User: The target is a DUF1436 family protein from Methylocystis heyeri.

Target sequence: MWPPDPVFSKAERYVRCYRNWQAEAMRRYGYKTKRAFHKNMDWCITKRSEGKITIQPHKRDAKPEYWEDLPSEKDVVIAETNDAAVVGAALRLALERCE

Starting binder: QPSERKELHVFYDPERGKLYVFERDPETGELKLVLRVDLKKGTAVEVSDPSEFGRAVKKLLNPYQ

Backbone model:
Amino acid sequence: MWPPDPVFSKAERYVRCYRNWQAEAMRRYGYKTKRAFHKNMDWCITKRSEGKITIQPHKRDAKPEYWEDLPSEKDVVIAETNDAAVVGAALRLALERCE
Amino acid sequence: QPSERKELHVFYDPERGKLYVFERDPETGELKLVLRVDLKKGTAVEVSDPSEFGRAVKKLLNPYQ
């Protein structure tokens, strides 16, 4: 039994997974460069916690693979729900707030 | 439960109509791609077995499944 994977921080593991996906998506869907892949890609993080759903939009950095936080006032926060229309509208709004 | 606290990361390319949903494990930091959506074709594909939260989000993003 070999040892566990090398020790990576949570951020390093995120980046490795992102890069692997980016390479596969570029191959599968014909993105020619990392810049082309990143150019119009919006990114939101959705969390369910403490009776709420929070959807955080992001701003693309000029550097490929980098994103910047937006002010927290841009977050879309709704009460926790299983109503598809409510969650879908919230996600759509958050995606529209991406820069 | 830890699995119920997973973040969903949504990446969306509006030009190509592609939307991708990942679950991030808060313990390890790893991303797991769980859903690919082609909004132009109206299709969605589960890439891996999503958590309960991920399955709920899938129903909301692909009402035609």

Advisor: Every structure and effect described here comes from computation rather than measurement.

User: Would Val10Trp + Tyr12Thr + Thr28Asp be predicted to help or hurt the interaction?

Advisor: Hurt, badly. Binder positions 10 and 12 keep their backbone pairing with target Cys44 and Asp42, and the larger Trp10 even adds contact with target Thr46. Asp28 remains peripheral, while binder Arg36 loses target Tyr29. These contacts don't explain so large a drop.

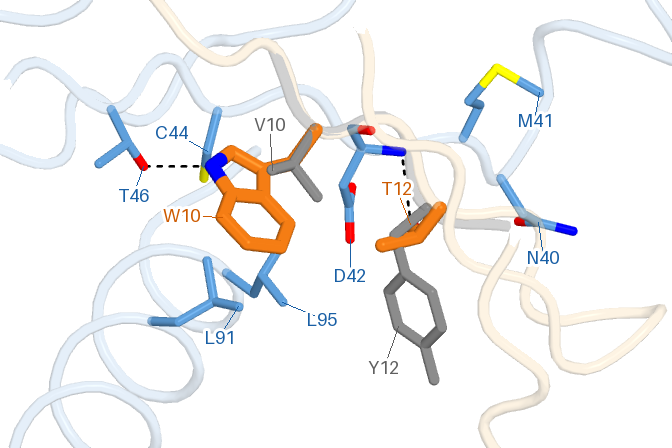
Val10Trp and Tyr12Thr near target Cys44 and Asp42, with old side chains gray, new ones orange and target residues blue. Here and below, any dashes link polar atoms that lie close in one sampled model; a bond that most other predictions lack is treated as absent in the text.

User: Is the Asp13Lys + Lys18Glu mutant expected to bind worse?

Advisor: No, about equally. Binder position 13 trades its hydrogen bond to target Tyr31 for one to the target's Phe37 backbone, and Glu18 nearly leaves target Tyr29. Binder Glu15 picks up Tyr31, perhaps compensating.

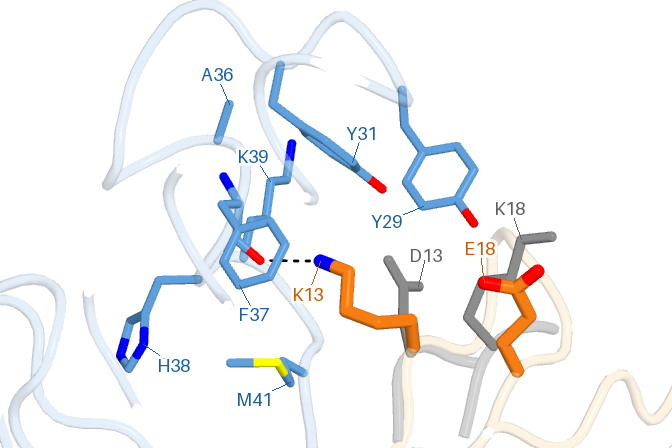
Asp13Lys and Lys18Glu near target Tyr29, Tyr31 and Phe37.

User: Hypothetically, would His9Tyr + Val10Ile make predicted binding worse or better?

Advisor: Worse. Binder His9 packs against target Tyr14, Trp43 and Ile45 and hydrogen-bonds to Trp43. Tyrosine loses that bond and Tyr14, reaching target Trp2 instead. Ile10 keeps valine's contacts, so position 9 is the likelier cause.

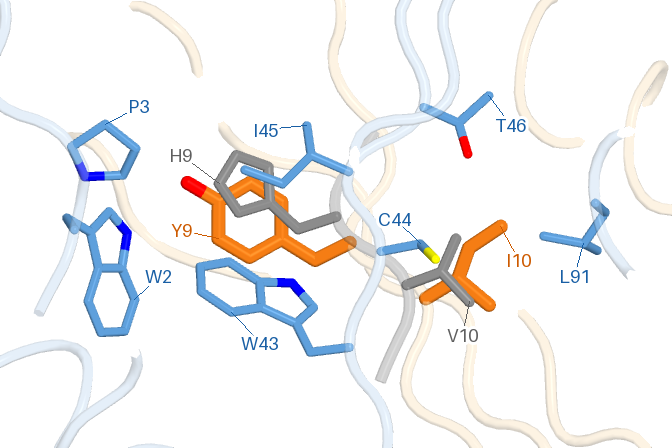
His9Tyr and Val10Ile near target Trp43, Ile45 and Leu91.

User: Before I order Tyr12Phe + Arg36Met, is it predicted to hurt binding?

Advisor: No, it's essentially neutral. Binder Phe12 still rests on target Leu95, so the hydroxyl seems dispensable. Met36 stays against target Tyr29, giving up a hydrogen bond but also removing a positive charge near target Arg28.

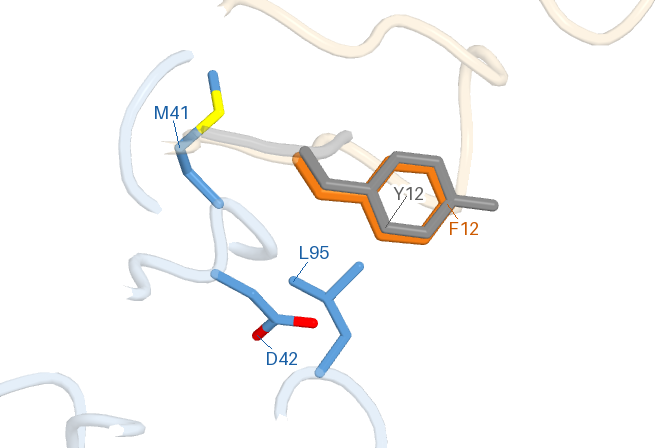
Tyr12Phe near target Asp42 and Leu95.

User: Would Phe11Val + Pro26Phe + Leu60Glu help or hurt the modelled interaction?

Advisor: Hurt severely, leaving no reliable model of the complex. Binder Phe11 sits among target Tyr18, Trp21, Met41, Trp43 and Trp67, a space valine probably underfills. Glu60 puts charge where leucine meets the target's nonpolar Ala84 and Val87, and Pro26's backbone bond to target Lys10 may suffer too.

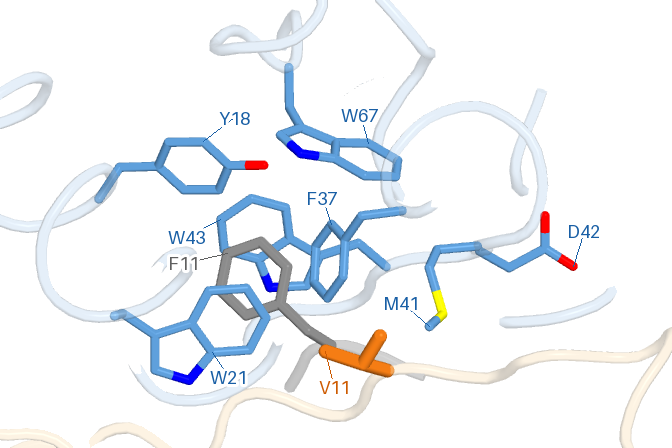
Phe11Val with target Tyr18, Trp21, Met41 and Trp43.

User: Is Phe22Ile + Glu27Trp expected to bind worse?

Advisor: No, much the same. Binder Ile22 takes over phenylalanine's packing on target Trp21, suggesting that a ring is optional there. Glu27 only grazes target Lys10, and tryptophan finds no lasting partner.

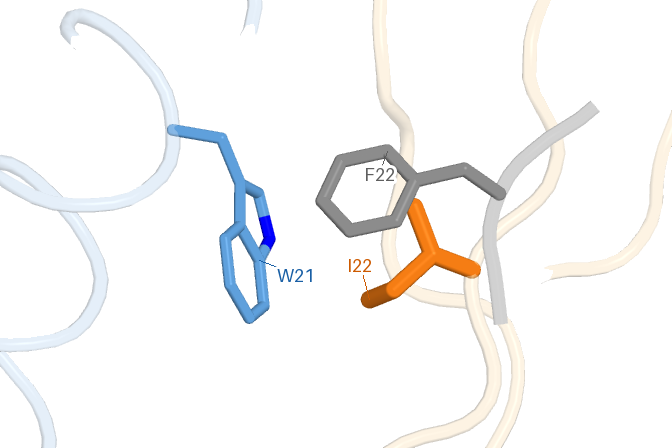
Phe22Ile beside target Trp21.

User: Would His9Thr + Lys18Phe + Arg24Phe make the binder worse or better, in prediction?

Advisor: Worse. Binder Thr9 still hydrogen-bonds to target Trp43 but lacks histidine's packing. Phe18 loses target Tyr29, and Phe24 exchanges a bond to the target's Lys10 backbone for contact with its Cys17. Any of these could contribute.

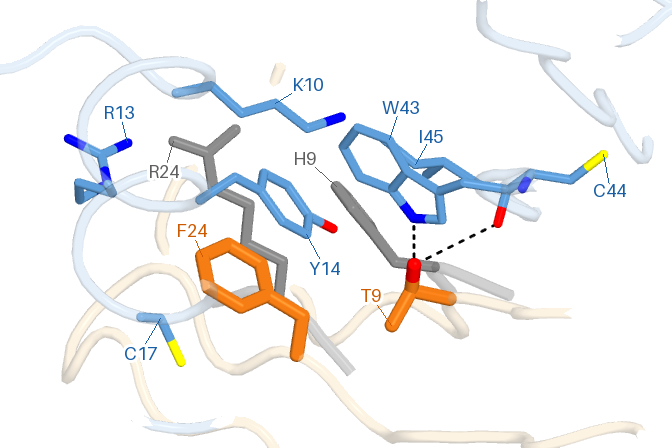
His9Thr and Arg24Phe near target Tyr14, Cys17 and Trp43.

User: Before His9Trp + Tyr12Pro + Leu31Thr goes on the order sheet, does it hurt predicted binding?

Advisor: Yes, drastically, and no dependable pose emerges. Proline lacks the backbone NH that binder position 12 would use to pair with target Asp42. Trp9 may crowd histidine's site, and Thr31 offers less nonpolar surface to target Tyr14 and Tyr18.

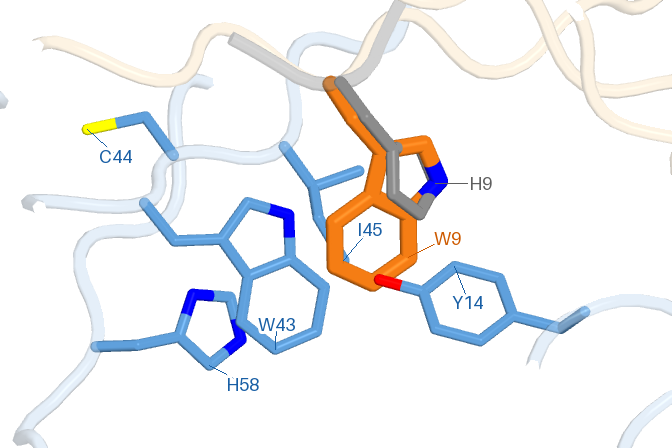
His9Trp near target Tyr14 and Trp43, with the mutant laid onto the earlier pose.

User: Would His9Ala + Asp13Ser be expected to help or hurt?

Advisor: Hurt, by a lot. Binder Ala9 keeps only some packing on target Trp43, and Ser13 loses the hydrogen bond to target Tyr31. Every mutant replacing His9 has fared worse, suggesting that its size and polarity suit this site, though none changes it alone.

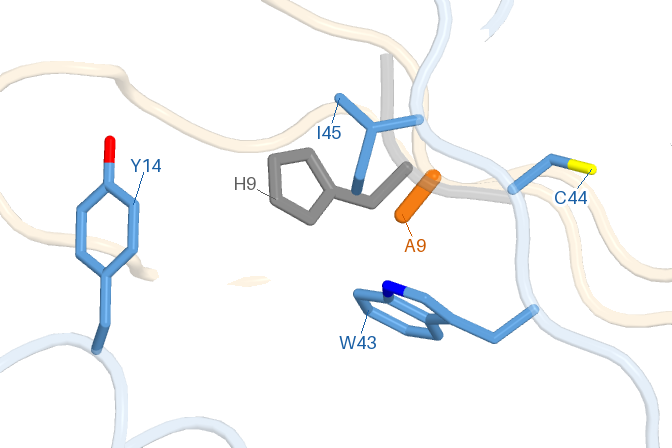
His9Ala with target Tyr14, Trp43 and Ile45.

User: Is the Tyr12Ile + Lys18Asp + Glu27Asn mutant predicted to bind worse?

Advisor: Yes, far worse. Binder Ile12 loses target Leu95. Asp18 hydrogen-bonds to target Tyr29, but binder Tyr20 and Arg36 stop packing there, while Asn27 remains marginal. Only phenylalanine has been tolerated in place of Tyr12, hinting at an aromatic preference.

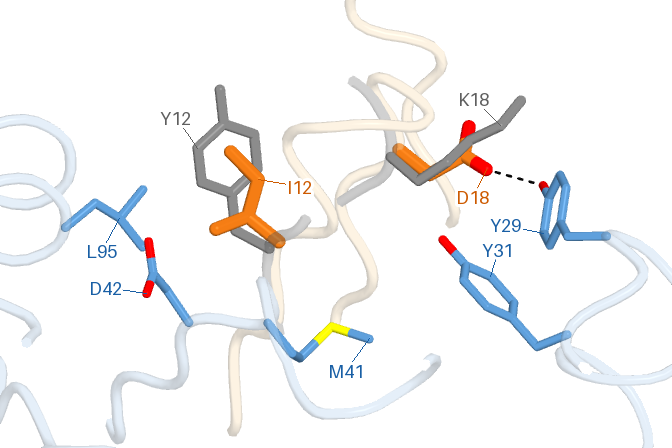
Tyr12Ile and Lys18Asp near target Leu95 and Tyr29.

User: Hypothetically, would Pro14Arg + Leu60Ala make modelled binding worse or better?

Advisor: Better, so this becomes the working design. Binder Pro14 hardly reaches the target, whereas arginine pairs its backbone with target Asn40 and forms a salt bridge with Asp42, despite the target's Arg60 nearby. The smaller Ala60 keeps target Ala84, loses Val87 and makes a backbone bond to Arg92 as the binder shifts. Both replacements may contribute.

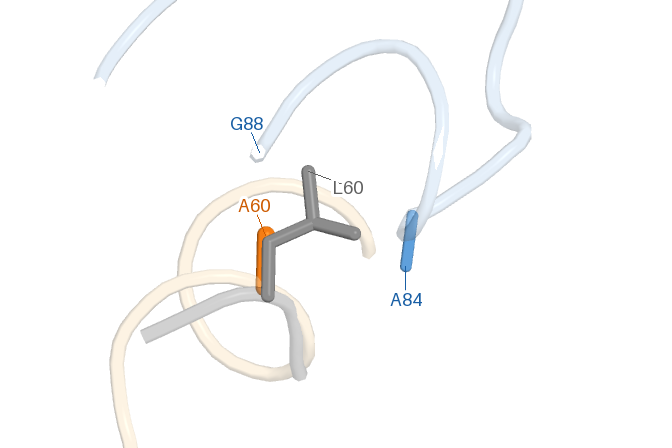
Leu60Ala near target Ala84 and Gly88, with the old binder laid onto the new pose.

User: Before I order Leu8Ile + Arg14Ile + Ala60Leu, is it expected to hurt binding?

Advisor: Yes, it falls behind the working design. Binder Ile14 keeps the backbone pairing with target Asn40 but cannot form the salt bridge, a plausible cost. Leu60 meets target Gly88 instead of Ala84 and Arg92. Ile8 pairs with target Thr46 as before.

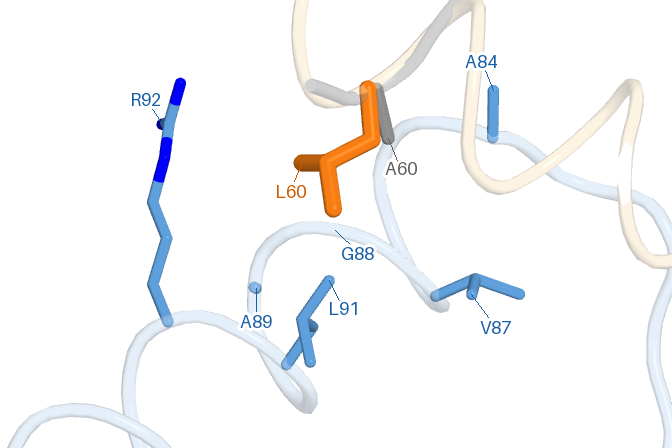
Ala60Leu with target Ala84, Gly88 and Arg92.

User: Would Phe22Pro + Phe53Leu help or hurt the predicted interaction?

Advisor: Hurt greatly. Phe53, on the binder's helix, lies against target Thr46, Arg48, Ile53 and Val87; leucine holds none of them, and the pose moves. Pro22 still touches target Trp21 but loses Tyr29, and may distort the binder's second strand.

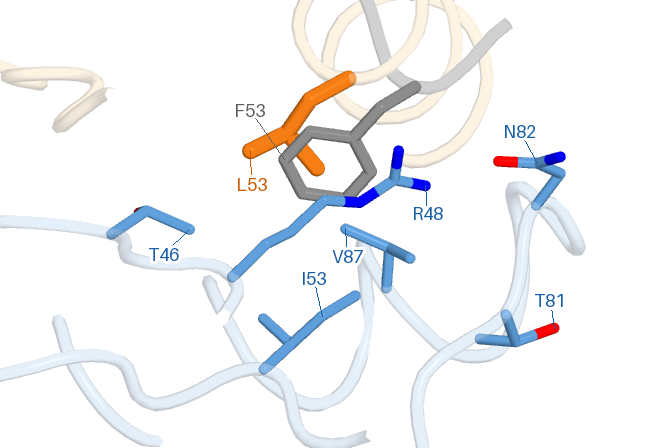
Phe53Leu near target Thr46, Arg48, Ile53 and Val87.

User: Is Phe11Tyr + Glu15Pro + Leu31Thr expected to bind worse?

Advisor: No, about equally. Binder Tyr11 keeps the ring in its aromatic pocket and adds a hydrogen bond to target Tyr14. Pro15 loses a hydrogen bond to target Asn40, and Thr31 moves from target Trp21 to Tyr14 and Cys17. Gains and losses may cancel.

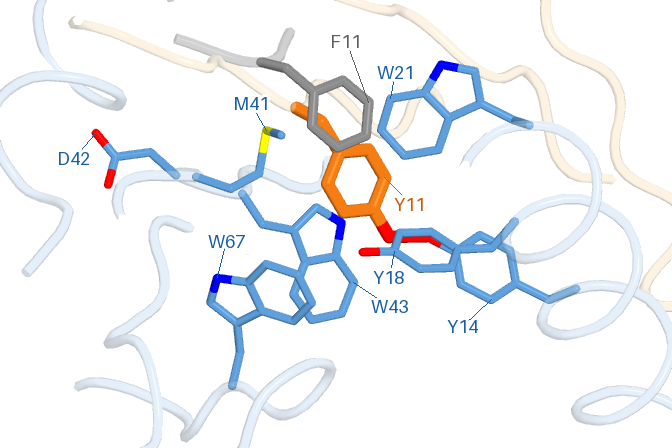
Phe11Tyr with target Tyr14, Tyr18, Trp21 and Trp43.

User: Would Glu7Pro + Ala56Lys make predicted binding worse or better?

Advisor: Neither. Binder Lys56 gains a salt bridge to target Glu80 and hydrogen bonds to Thr81 and Asn82, but approaches the target's positive Arg48. Pro7 largely gives up target Ile45, which may offset any benefit.

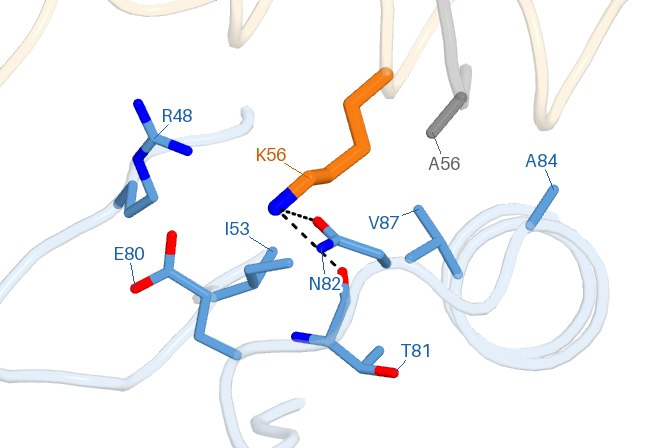
Ala56Lys near target Arg48, Glu80 and Asn82.

User: Before I order Leu8Ala + Glu15Lys + Tyr64Phe, does it hurt modelled binding?

Advisor: No, it actually helps, and becomes the working design. Binder Ala8 keeps its backbone pairing with target Thr46 and adds a hydrogen bond to it, while binder Lys6 now pairs with target Arg48. Lys15 touches target Asn40 without glutamate's hydrogen bond, and position 64 remains unengaged. Longer strand pairing could explain the gain, but no replacement is isolated.

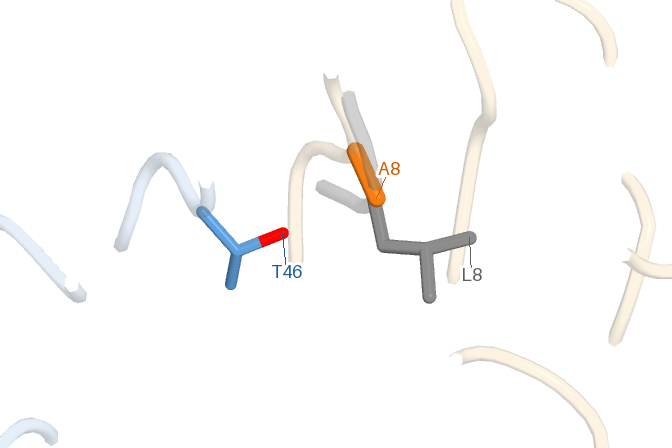
Leu8Ala beside target Thr46.

User: Would Lys6Tyr + Arg14Ile be predicted to help or hurt?

Advisor: Hurt. Binder Tyr6 stays paired with target Arg48 and adds packing, but Ile14 forfeits the salt bridge to target Asp42, and Ala8 loses its extra bond. Both Ile14 mutants fare worse, which suggests that the charge matters.

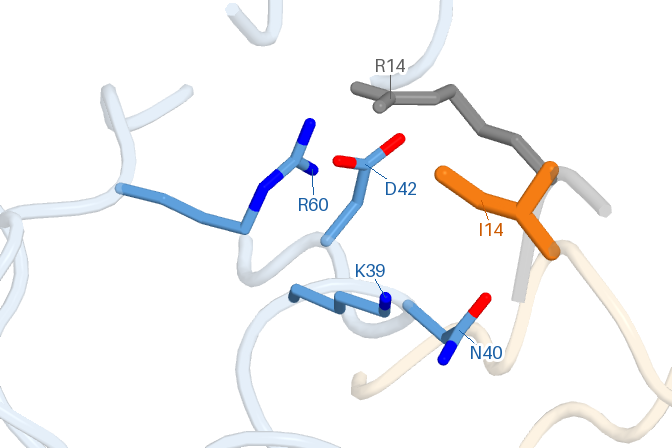
Arg14Ile near target Asn40, Asp42 and Arg60.

User: Is Ser3Asp + Pro63Leu expected to bind worse?

Advisor: No, about the same, so the working design stands. These previously unengaged binder positions gain backbone hydrogen bonds, Asp3 to target Arg48 and Leu63 to target Arg92. Being near the probably flexible chain ends, they may add little.

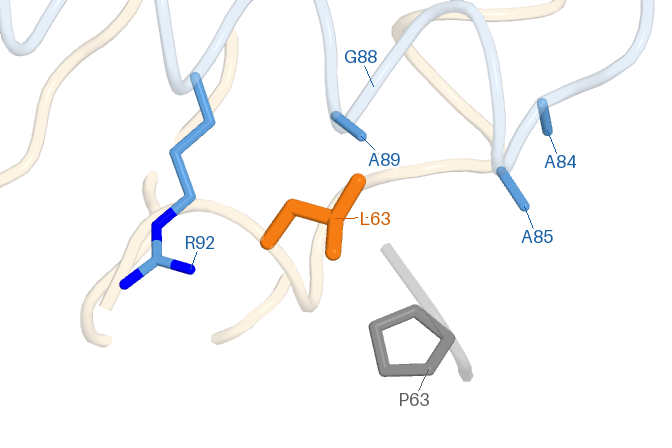
Pro63Leu near target Gly88 and Arg92, with the old binder laid onto the new pose.

User: Which design comes out best, and what does this target want?

Advisor: The best carries Leu8Ala + Pro14Arg + Glu15Lys + Leu60Ala + Tyr64Phe. It is predicted to bind far better than the start, with a confidently modelled interface.

Final binder: QPSERKEAHVFYDRKRGKLYVFERDPETGELKLVLRVDLKKGTAVEVSDPSEFGRAVKKALNPFQ

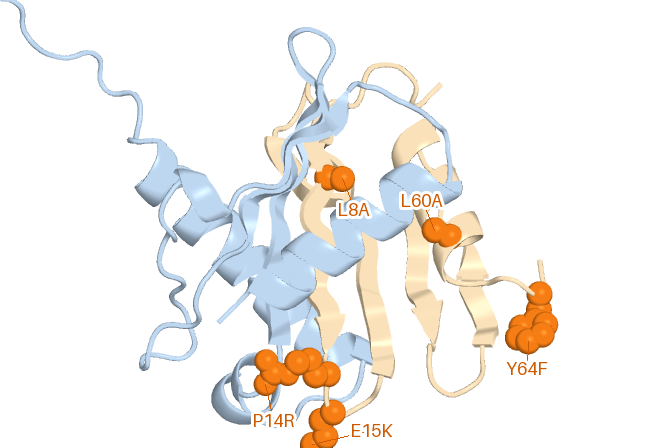
The final complex, with the target pale blue, the binder pale orange and the replaced side chains as orange spheres.

The predictions favor a binder strand whose even positions from 6 to 14 pair backbones with the target from Arg48 to Asn40. Along that strand, they favor His9 against target Trp43, phenylalanine or tyrosine at 11 in the aromatic pocket, an aromatic at 12 beside target Leu95, and Arg14 opposite target Asp42. Small side chains serve at 8 and 10, with Val10 meeting target Leu91.

Elsewhere, they favor a hydrophobic binder residue at 22 against target Trp21, Phe53 against target Thr46 and Val87, and Ala60 against target Ala84. Since every mutant combines replacements, these preferences are inferences. They argue against replacing His9, shrinking the rings at 11, 12 or 53, removing the charge at 14, adding one at 60, or putting proline at strand positions 12 or 22.